The target is a nucleotidyltransferase domain-containing protein from Bacillota: MLGVESIKDQNILELLSKIQEELLKLFGNKLKNTILYGSYARLENTSDSDIDIMVLVDEENRDLRQYEDRITDIMVDLSLEYDVVVSIISESYEVYKGHSDILPFFNNVKKEGVTLYG

The starting binder is a nanobody: QVQLVETGGGLVQPGGSLRLSCTASGYTFDKLPMNWVRQAPGKGLEWLSGIFPDSDTGYYVDSVKGRFTISRDNAKNTLYLQMNSLQPDDTAVYFCARSPLIGARELGAAYWGQGTQVTVSS

A model of the two together, with the target as the first chain:
Amino acid sequence: MLGVESIKDQNILELLSKIQEELLKLFGNKLKNTILYGSYARLENTSDSDIDIMVLVDEENRDLRQYEDRITDIMVDLSLEYDVVVSIISESYEVYKGHSDILPFFNNVKKEGVTLYG
Amino acid sequence: QVQLVETGGGLVQPGGSLRLSCTASGYTFDKLPMNWVRQAPGKGLEWLSGIFPDSDTGYYVDSVKGRFTISRDNAKNTLYLQMNSLQPDDTAVYFCARSPLIGARELGAAYWGQGTQVTVSS
């Protein structure tokens, strides 16, 4: 399992810190996990690679829609500030836990993801 | 080279207060989160509190919410922990840690200080 300590780019570490801060402000106690996945989690990233984040929230999926605009603002603002595309997807914590061995995407996140929070 | 030095520990009676300081050198203090962690005798590390760069909002483990307050003075490269209503269970060595993230998970990448002893006893 790779950890955040494997990331050496200071700009990326600061970006991950800002992402954590914004998600904690947005979700508070409902934030269960924040997971880095994709090329940065596999250490296969290039200078053009996206930062891919999954957020597991203690909400039902239908209630996650209320956060969509604010998540988009976080992605746009931080992407511009750090000159890196930030992709954040939110999922119900319970849905993820119930399907992580079944759905290929959730299974890949479970296998390769680096837990940043929770 | 990063160096973190904790001060302000000591012996205090139950219900008392202490203010811990952590002074950083050699690294840009204002760019990454800072954390307070403690280790009680015979126990593992317990994350207590964290604060993000350029923020006055602290985050806390439930057991210290309302009693402990984290703050930072970036101009002085100093992190503080105000501890009120101390109880014997708070006896521990207290460390500050610089880390890319706050929270208990993955503090293995942190730079750590030497620690300061806090003893709460009648």

The site spans a helical face of the target, from Leu13 to Leu24, together with Val4, Glu5 and the C-terminal stretch Thr115 to Gly118. The binder's CDR1 and CDR2 lie against the helical face, while CDR3 reaches across all of these parts. Numbering is sequential along each chain, not by an antibody scheme. All structures and binding effects are computed rather than measured, and may be mistaken.

## Trial 1: P33A and R105V

Binder Pro33 rests on target Ser17, while Arg105 meets target Thr115 and hydrogen-bonds to the Gly118 backbone. Judged against the starting design, P33A with R105V confers essentially no change in predicted binding, so the start remains the current lead. Neither new residue holds a contact, but binder Pro100 and Leu101 pick up target Ser17, and Leu107 finds target Val4, which may compensate.

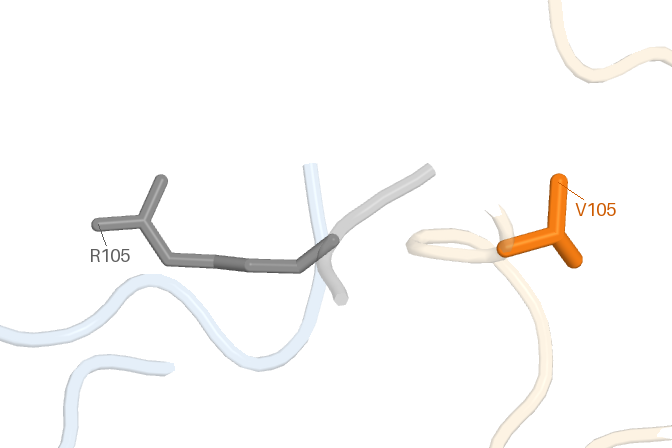
R105V, with no target residue near enough to draw; close-ups show old side chains in gray, new ones in orange and target residues in blue. These views use one predicted model apiece and draw its polar contacts as dashes; the discussion ignores those that don't recur across predictions.

## Trial 2: F52Y

Binder Phe52 lies against target Gln20, Glu21 and Leu24. The F52Y variant is predicted to engage the target far less strongly than the current lead does. No reliable pose emerges. Tyrosine adds only a hydroxyl, so this spot may lack room or a partner for a polar group.

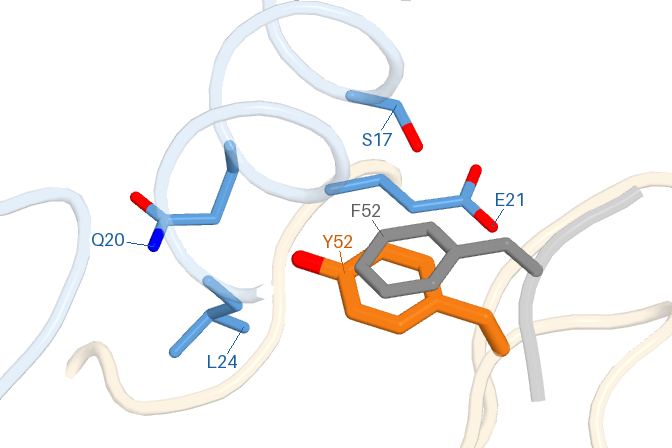
F52Y beside target Ser17, Gln20, Glu21 and Leu24.

## Trial 3: K31N and F52N

Asparagine replaces both binder Lys31, which touches target Glu14, and Phe52 on the helical face. The pair appears detrimental to predicted binding. The variant cannot be placed with confidence. Losing the aromatic surface is a plausible cause, but so is losing a positive charge near Glu14.

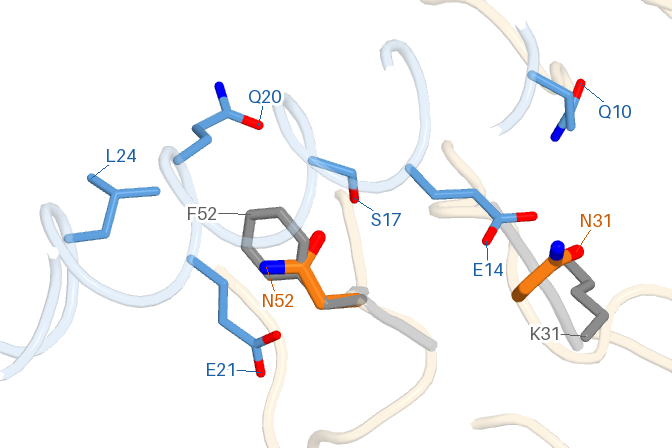
K31N and F52N laid onto the earlier pose, with target Glu14, Gln20, Glu21 and Leu24.

## Trial 4: P100Y and R105Y

Two CDR3 residues become tyrosine: Pro100, which touches target Leu13, and Arg105, which contacts target Thr115 and Gly118. Note that these mutations are expected to strengthen the complex, and the variant becomes the current lead.

The pose shifts. Tyr100 covers target Leu13 and Glu14 and makes a backbone hydrogen bond to Ser17, while binder Pro33 slips off Ser17 and Tyr105 has no lasting contact. A broad ring and a backbone freed from proline may suit the helix, though this trial does not separate the two mutations.

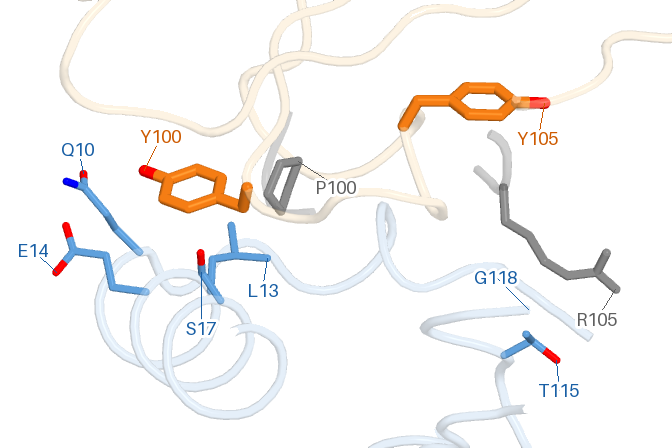
P100Y and R105Y with target Leu13, Glu14, Ser17, Thr115 and Gly118.

## Trial 5: E106N

Binder Glu106 only grazes target Glu5. Following E106N, predicted binding is enhanced, and the mutation joins the current lead. Asn106 brushes target Val4, and binder Tyr105 now settles on target Thr115 and Gly118, hydrogen-bonding to the latter's backbone. Removing a negative charge near Glu5 may relieve repulsion and let the loop sit better.

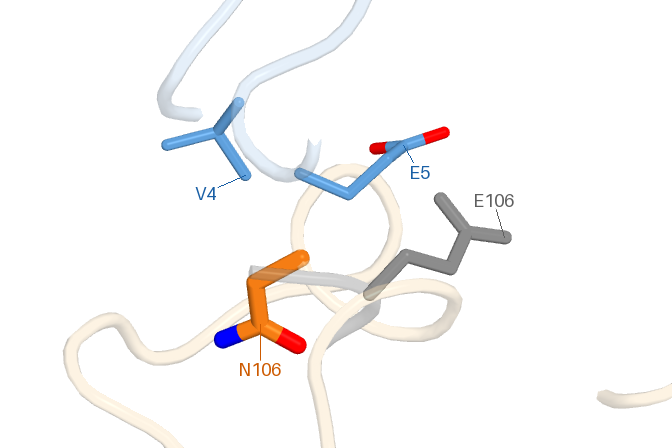
E106N near target Val4 and Glu5.

## Trial 6: Y100P and I102V

Binder Tyr100, on target Leu13, Glu14 and Ser17, reverts to proline. Binder Ile102, which leans on target Leu24 and makes a backbone hydrogen bond to Gln20, shortens to valine. Judged against the current lead, the pair confers greatly diminished binding in the prediction.

Pro100 touches target Val4 and Leu13 but gives up Glu14 and the Ser17 bond. Val102 keeps its backbone bond but misses Leu24. Either loss could matter, and a new salt bridge from binder Asp54 to target Lys18 apparently cannot make up the difference.

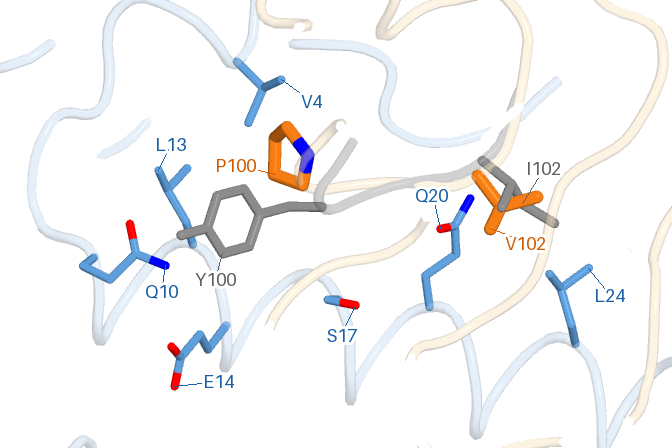
Y100P and I102V with target Val4, Leu13, Glu14, Ser17, Gln20 and Leu24.

## Trial 7: P33T and Y59G

Binder Pro33 now just skims target Ser17, while Tyr59 sits on target Leu24. The P33T, Y59G variant is modelled as engaging the target much less strongly than the current lead does.

Thr33 and Gly59 make only glancing contacts. Polar links appear elsewhere, including a salt bridge from binder Asp62 to target Lys32, but CDR3 loses its contact with target Glu5 and its hydrogen bond to Gly118. Uncovering Leu24 is a likely cost, although P33T may contribute.

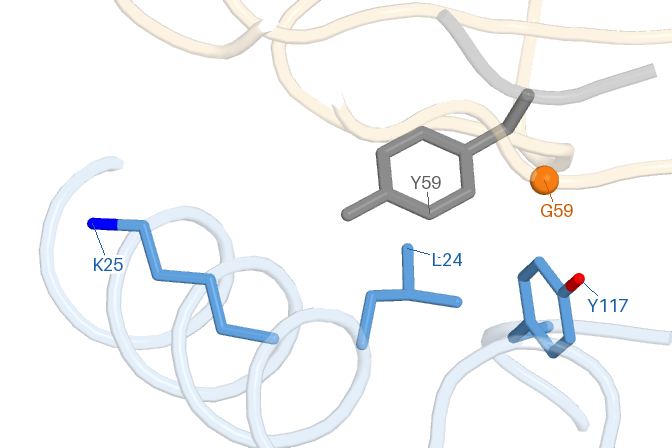
Y59G beside target Leu24, Lys25 and Tyr117.

## Trial 8: Y100M and A109Y

Binder Tyr100 contacts target Leu13, Glu14 and Ser17, and Ala109 abuts target Glu5. Y100M with A109Y appears strongly detrimental to computed binding. Met100 keeps the same partners, but Tyr109 finds none. Binder Leu101 also loses target Leu116, and Tyr105 loses target Gly118. Bulk at 109 may displace the loop, or methionine may be a poor substitute for the ring.

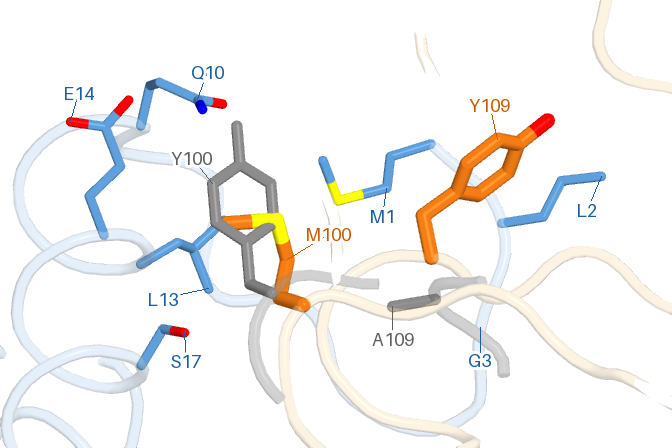
Y100M and A109Y with target Met1 to Gly3, Leu13, Glu14 and Ser17.

## Trial 9: F52Q and Y105H

Binder Phe52 covers target Gln20, Glu21 and Leu24, and Tyr105 meets target Thr115 and Gly118. F52Q with Y105H is expected to weaken the complex greatly. There is no dependable pose to inspect, but the result fits the idea that position 52 needs a nonpolar side chain. The share due to Y105H is unknown.

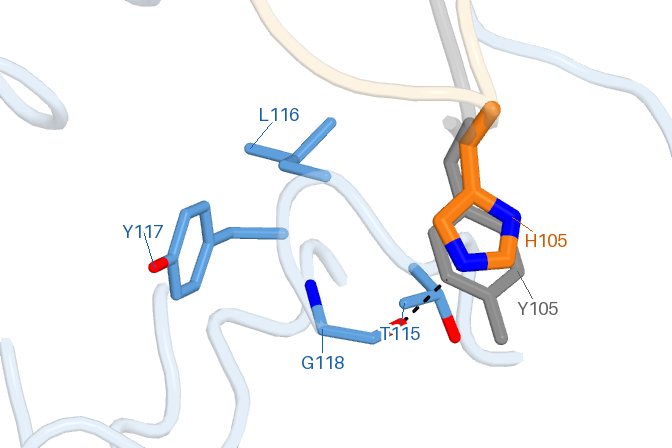
Y105H beside target Thr115 to Gly118.

## Trial 10: I102K and Y105Q

Lysine replaces binder Ile102, at target Gln20 and Leu24, and glutamine replaces Tyr105, at the target's C-terminus. Following these mutations, predicted binding is sharply reduced. The pose is uncertain. A charge beside the nonpolar Leu24 is probably unfavorable, though it is not tested alone.

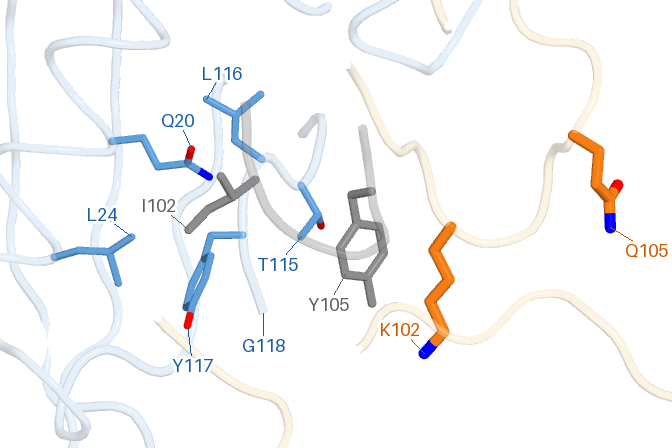
I102K and Y105Q laid onto the earlier pose, with target Gln20, Leu24 and Thr115 to Gly118.

## Trial 11: L101T

Binder Leu101 nestles among target Val4, Leu16, Ser17, Gln20 and Leu116. Judged against the current lead, L101T confers much weaker predicted binding. No convincing pose remains. Threonine is shorter and more polar, so it probably cannot fill this largely hydrophobic pocket between helix and strand.

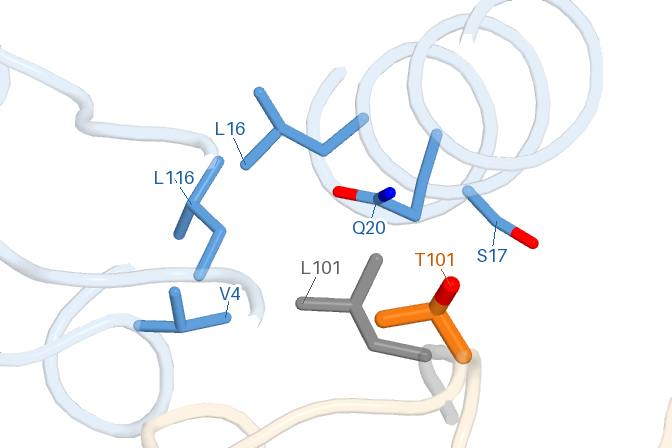
L101T among target Val4, Leu16, Ser17, Gln20 and Leu116.

## Trial 12: L101H and N106H

Histidine replaces binder Leu101 in that pocket and Asn106 at the edge of target Val4. This variant is predicted to engage the target far less strongly than the current lead does. Its placement is unresolved. A polar ring plausibly fits the pocket poorly, in keeping with L101T, although N106H may add to the loss.

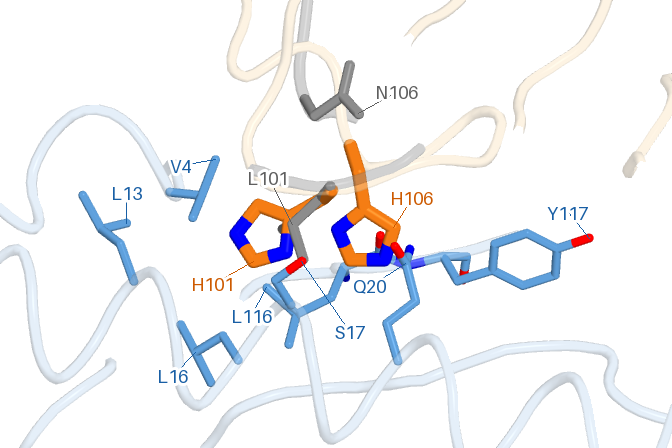
L101H and N106H laid onto the earlier pose, with target Val4, Leu16, Gln20 and Leu116.

## Trial 13: S55N and Y100V

Binder Ser55 lightly touches target Glu21, while Tyr100 spans target Leu13, Glu14 and Ser17. S55N with Y100V appears highly detrimental to modelled binding. No trustworthy contacts can be read. The short, branched valine may cover too little of the helix, but S55N cannot be excluded.

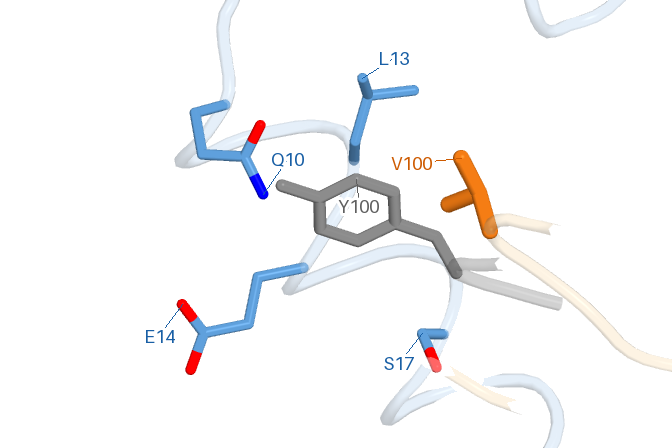
Y100V beside target Gln10, Leu13, Glu14 and Ser17.

## Trial 14: F52H and Y59H

Binder Phe52 and Tyr59 both press on target Leu24, with Phe52 also reaching Gln20 and Glu21. Changing both to histidine is expected to weaken the complex severely. The variant has no well-defined pose. A ring alone seems insufficient here, perhaps because histidine is too small and polar to pair well with leucine.

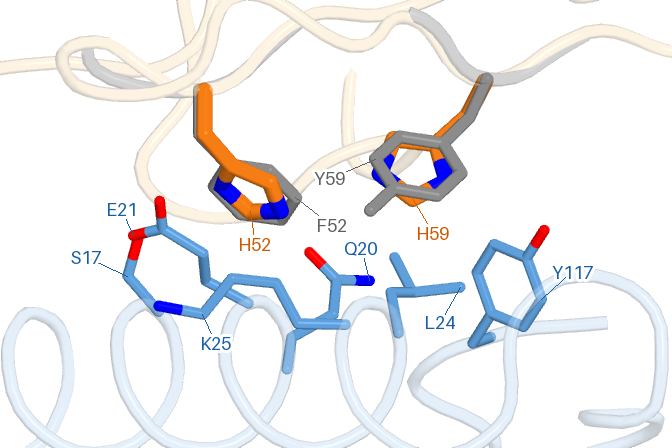
F52H and Y59H laid onto the earlier pose, with target Gln20, Glu21, Leu24 and Tyr117.

## Trial 15: D54S and Y105P

Binder Asp54 has no persistent partner, whereas Tyr105 touches target Thr115 and hydrogen-bonds to Gly118. Following D54S and Y105P, predicted binding is enhanced, and both pass into the current lead.

Neither new residue holds a contact. Binder Leu101 also loses target Ser17, and Ala109 loses target Glu5, so the contacts do not explain the gain. Proline might stiffen CDR3, or serine might ease repulsion from the target's acidic residues.

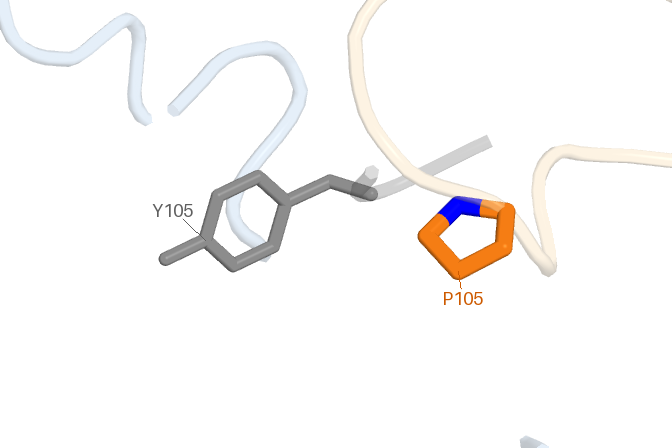
Y105P, with the old binder laid onto the new pose and no target residue near enough to draw.

## Trial 16: Y59I and I102L

Binder Tyr59 and Ile102 share target Leu24. Judged against the current lead, Y59I with I102L confers greatly diminished predicted binding. Ile59 contacts target Leu24 and Tyr117, while Leu102 keeps the backbone bond to target Gln20 but loses Leu24. Both replacements are hydrophobic, which suggests that shape matters at one or both positions.

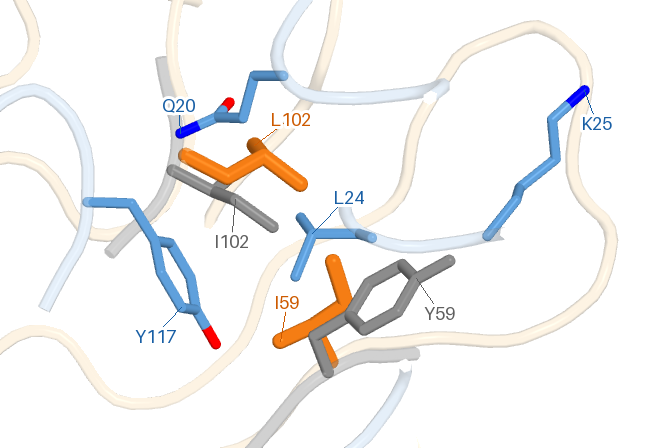
Y59I and I102L with target Gln20, Leu24, Lys25 and Tyr117.

## The resulting design

The best design comes from trial 15. It carries D54S, P100Y, R105P and E106N relative to the start and is predicted to bind far better: QVQLVETGGGLVQPGGSLRLSCTASGYTFDKLPMNWVRQAPGKGLEWLSGIFPSSDTGYYVDSVKGRFTISRDNAKNTLYLQMNSLQPDDTAVYFCARSYLIGAPNLGAAYWGQGTQVTVSS

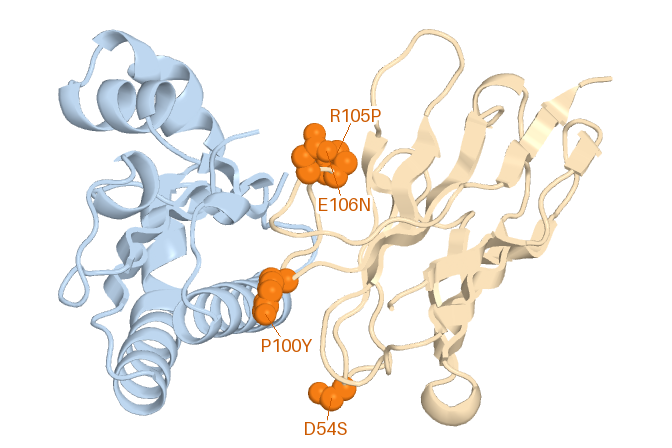
The final complex, with the target pale blue, the binder pale orange and side chains that differ from the start as orange spheres.

The predictions favor a closely fitted, largely hydrophobic surface along the target's helical face. In CDR3, that means tyrosine at 100 over target Leu13 and Glu14, leucine at 101 among target Val4, Leu16, Gln20 and Leu116, and isoleucine at 102 against target Leu24, with backbone hydrogen bonds to target Ser17 and Gln20. In CDR2, the rings of Phe52 and Tyr59 also close around Leu24, and framework Lys65 adds a hydrogen bond to target Asn29.

Single mutations give the clearest support for keeping binder Phe52 and Leu101, and for neutral asparagine over glutamate at 106. The other preferences rest on paired changes, and position 105 need not touch the target at all. The predictions argue against polar replacements in the core, against shrinking or reshaping the side chains at 59, 100 and 102, and against trading close packing for peripheral salt bridges.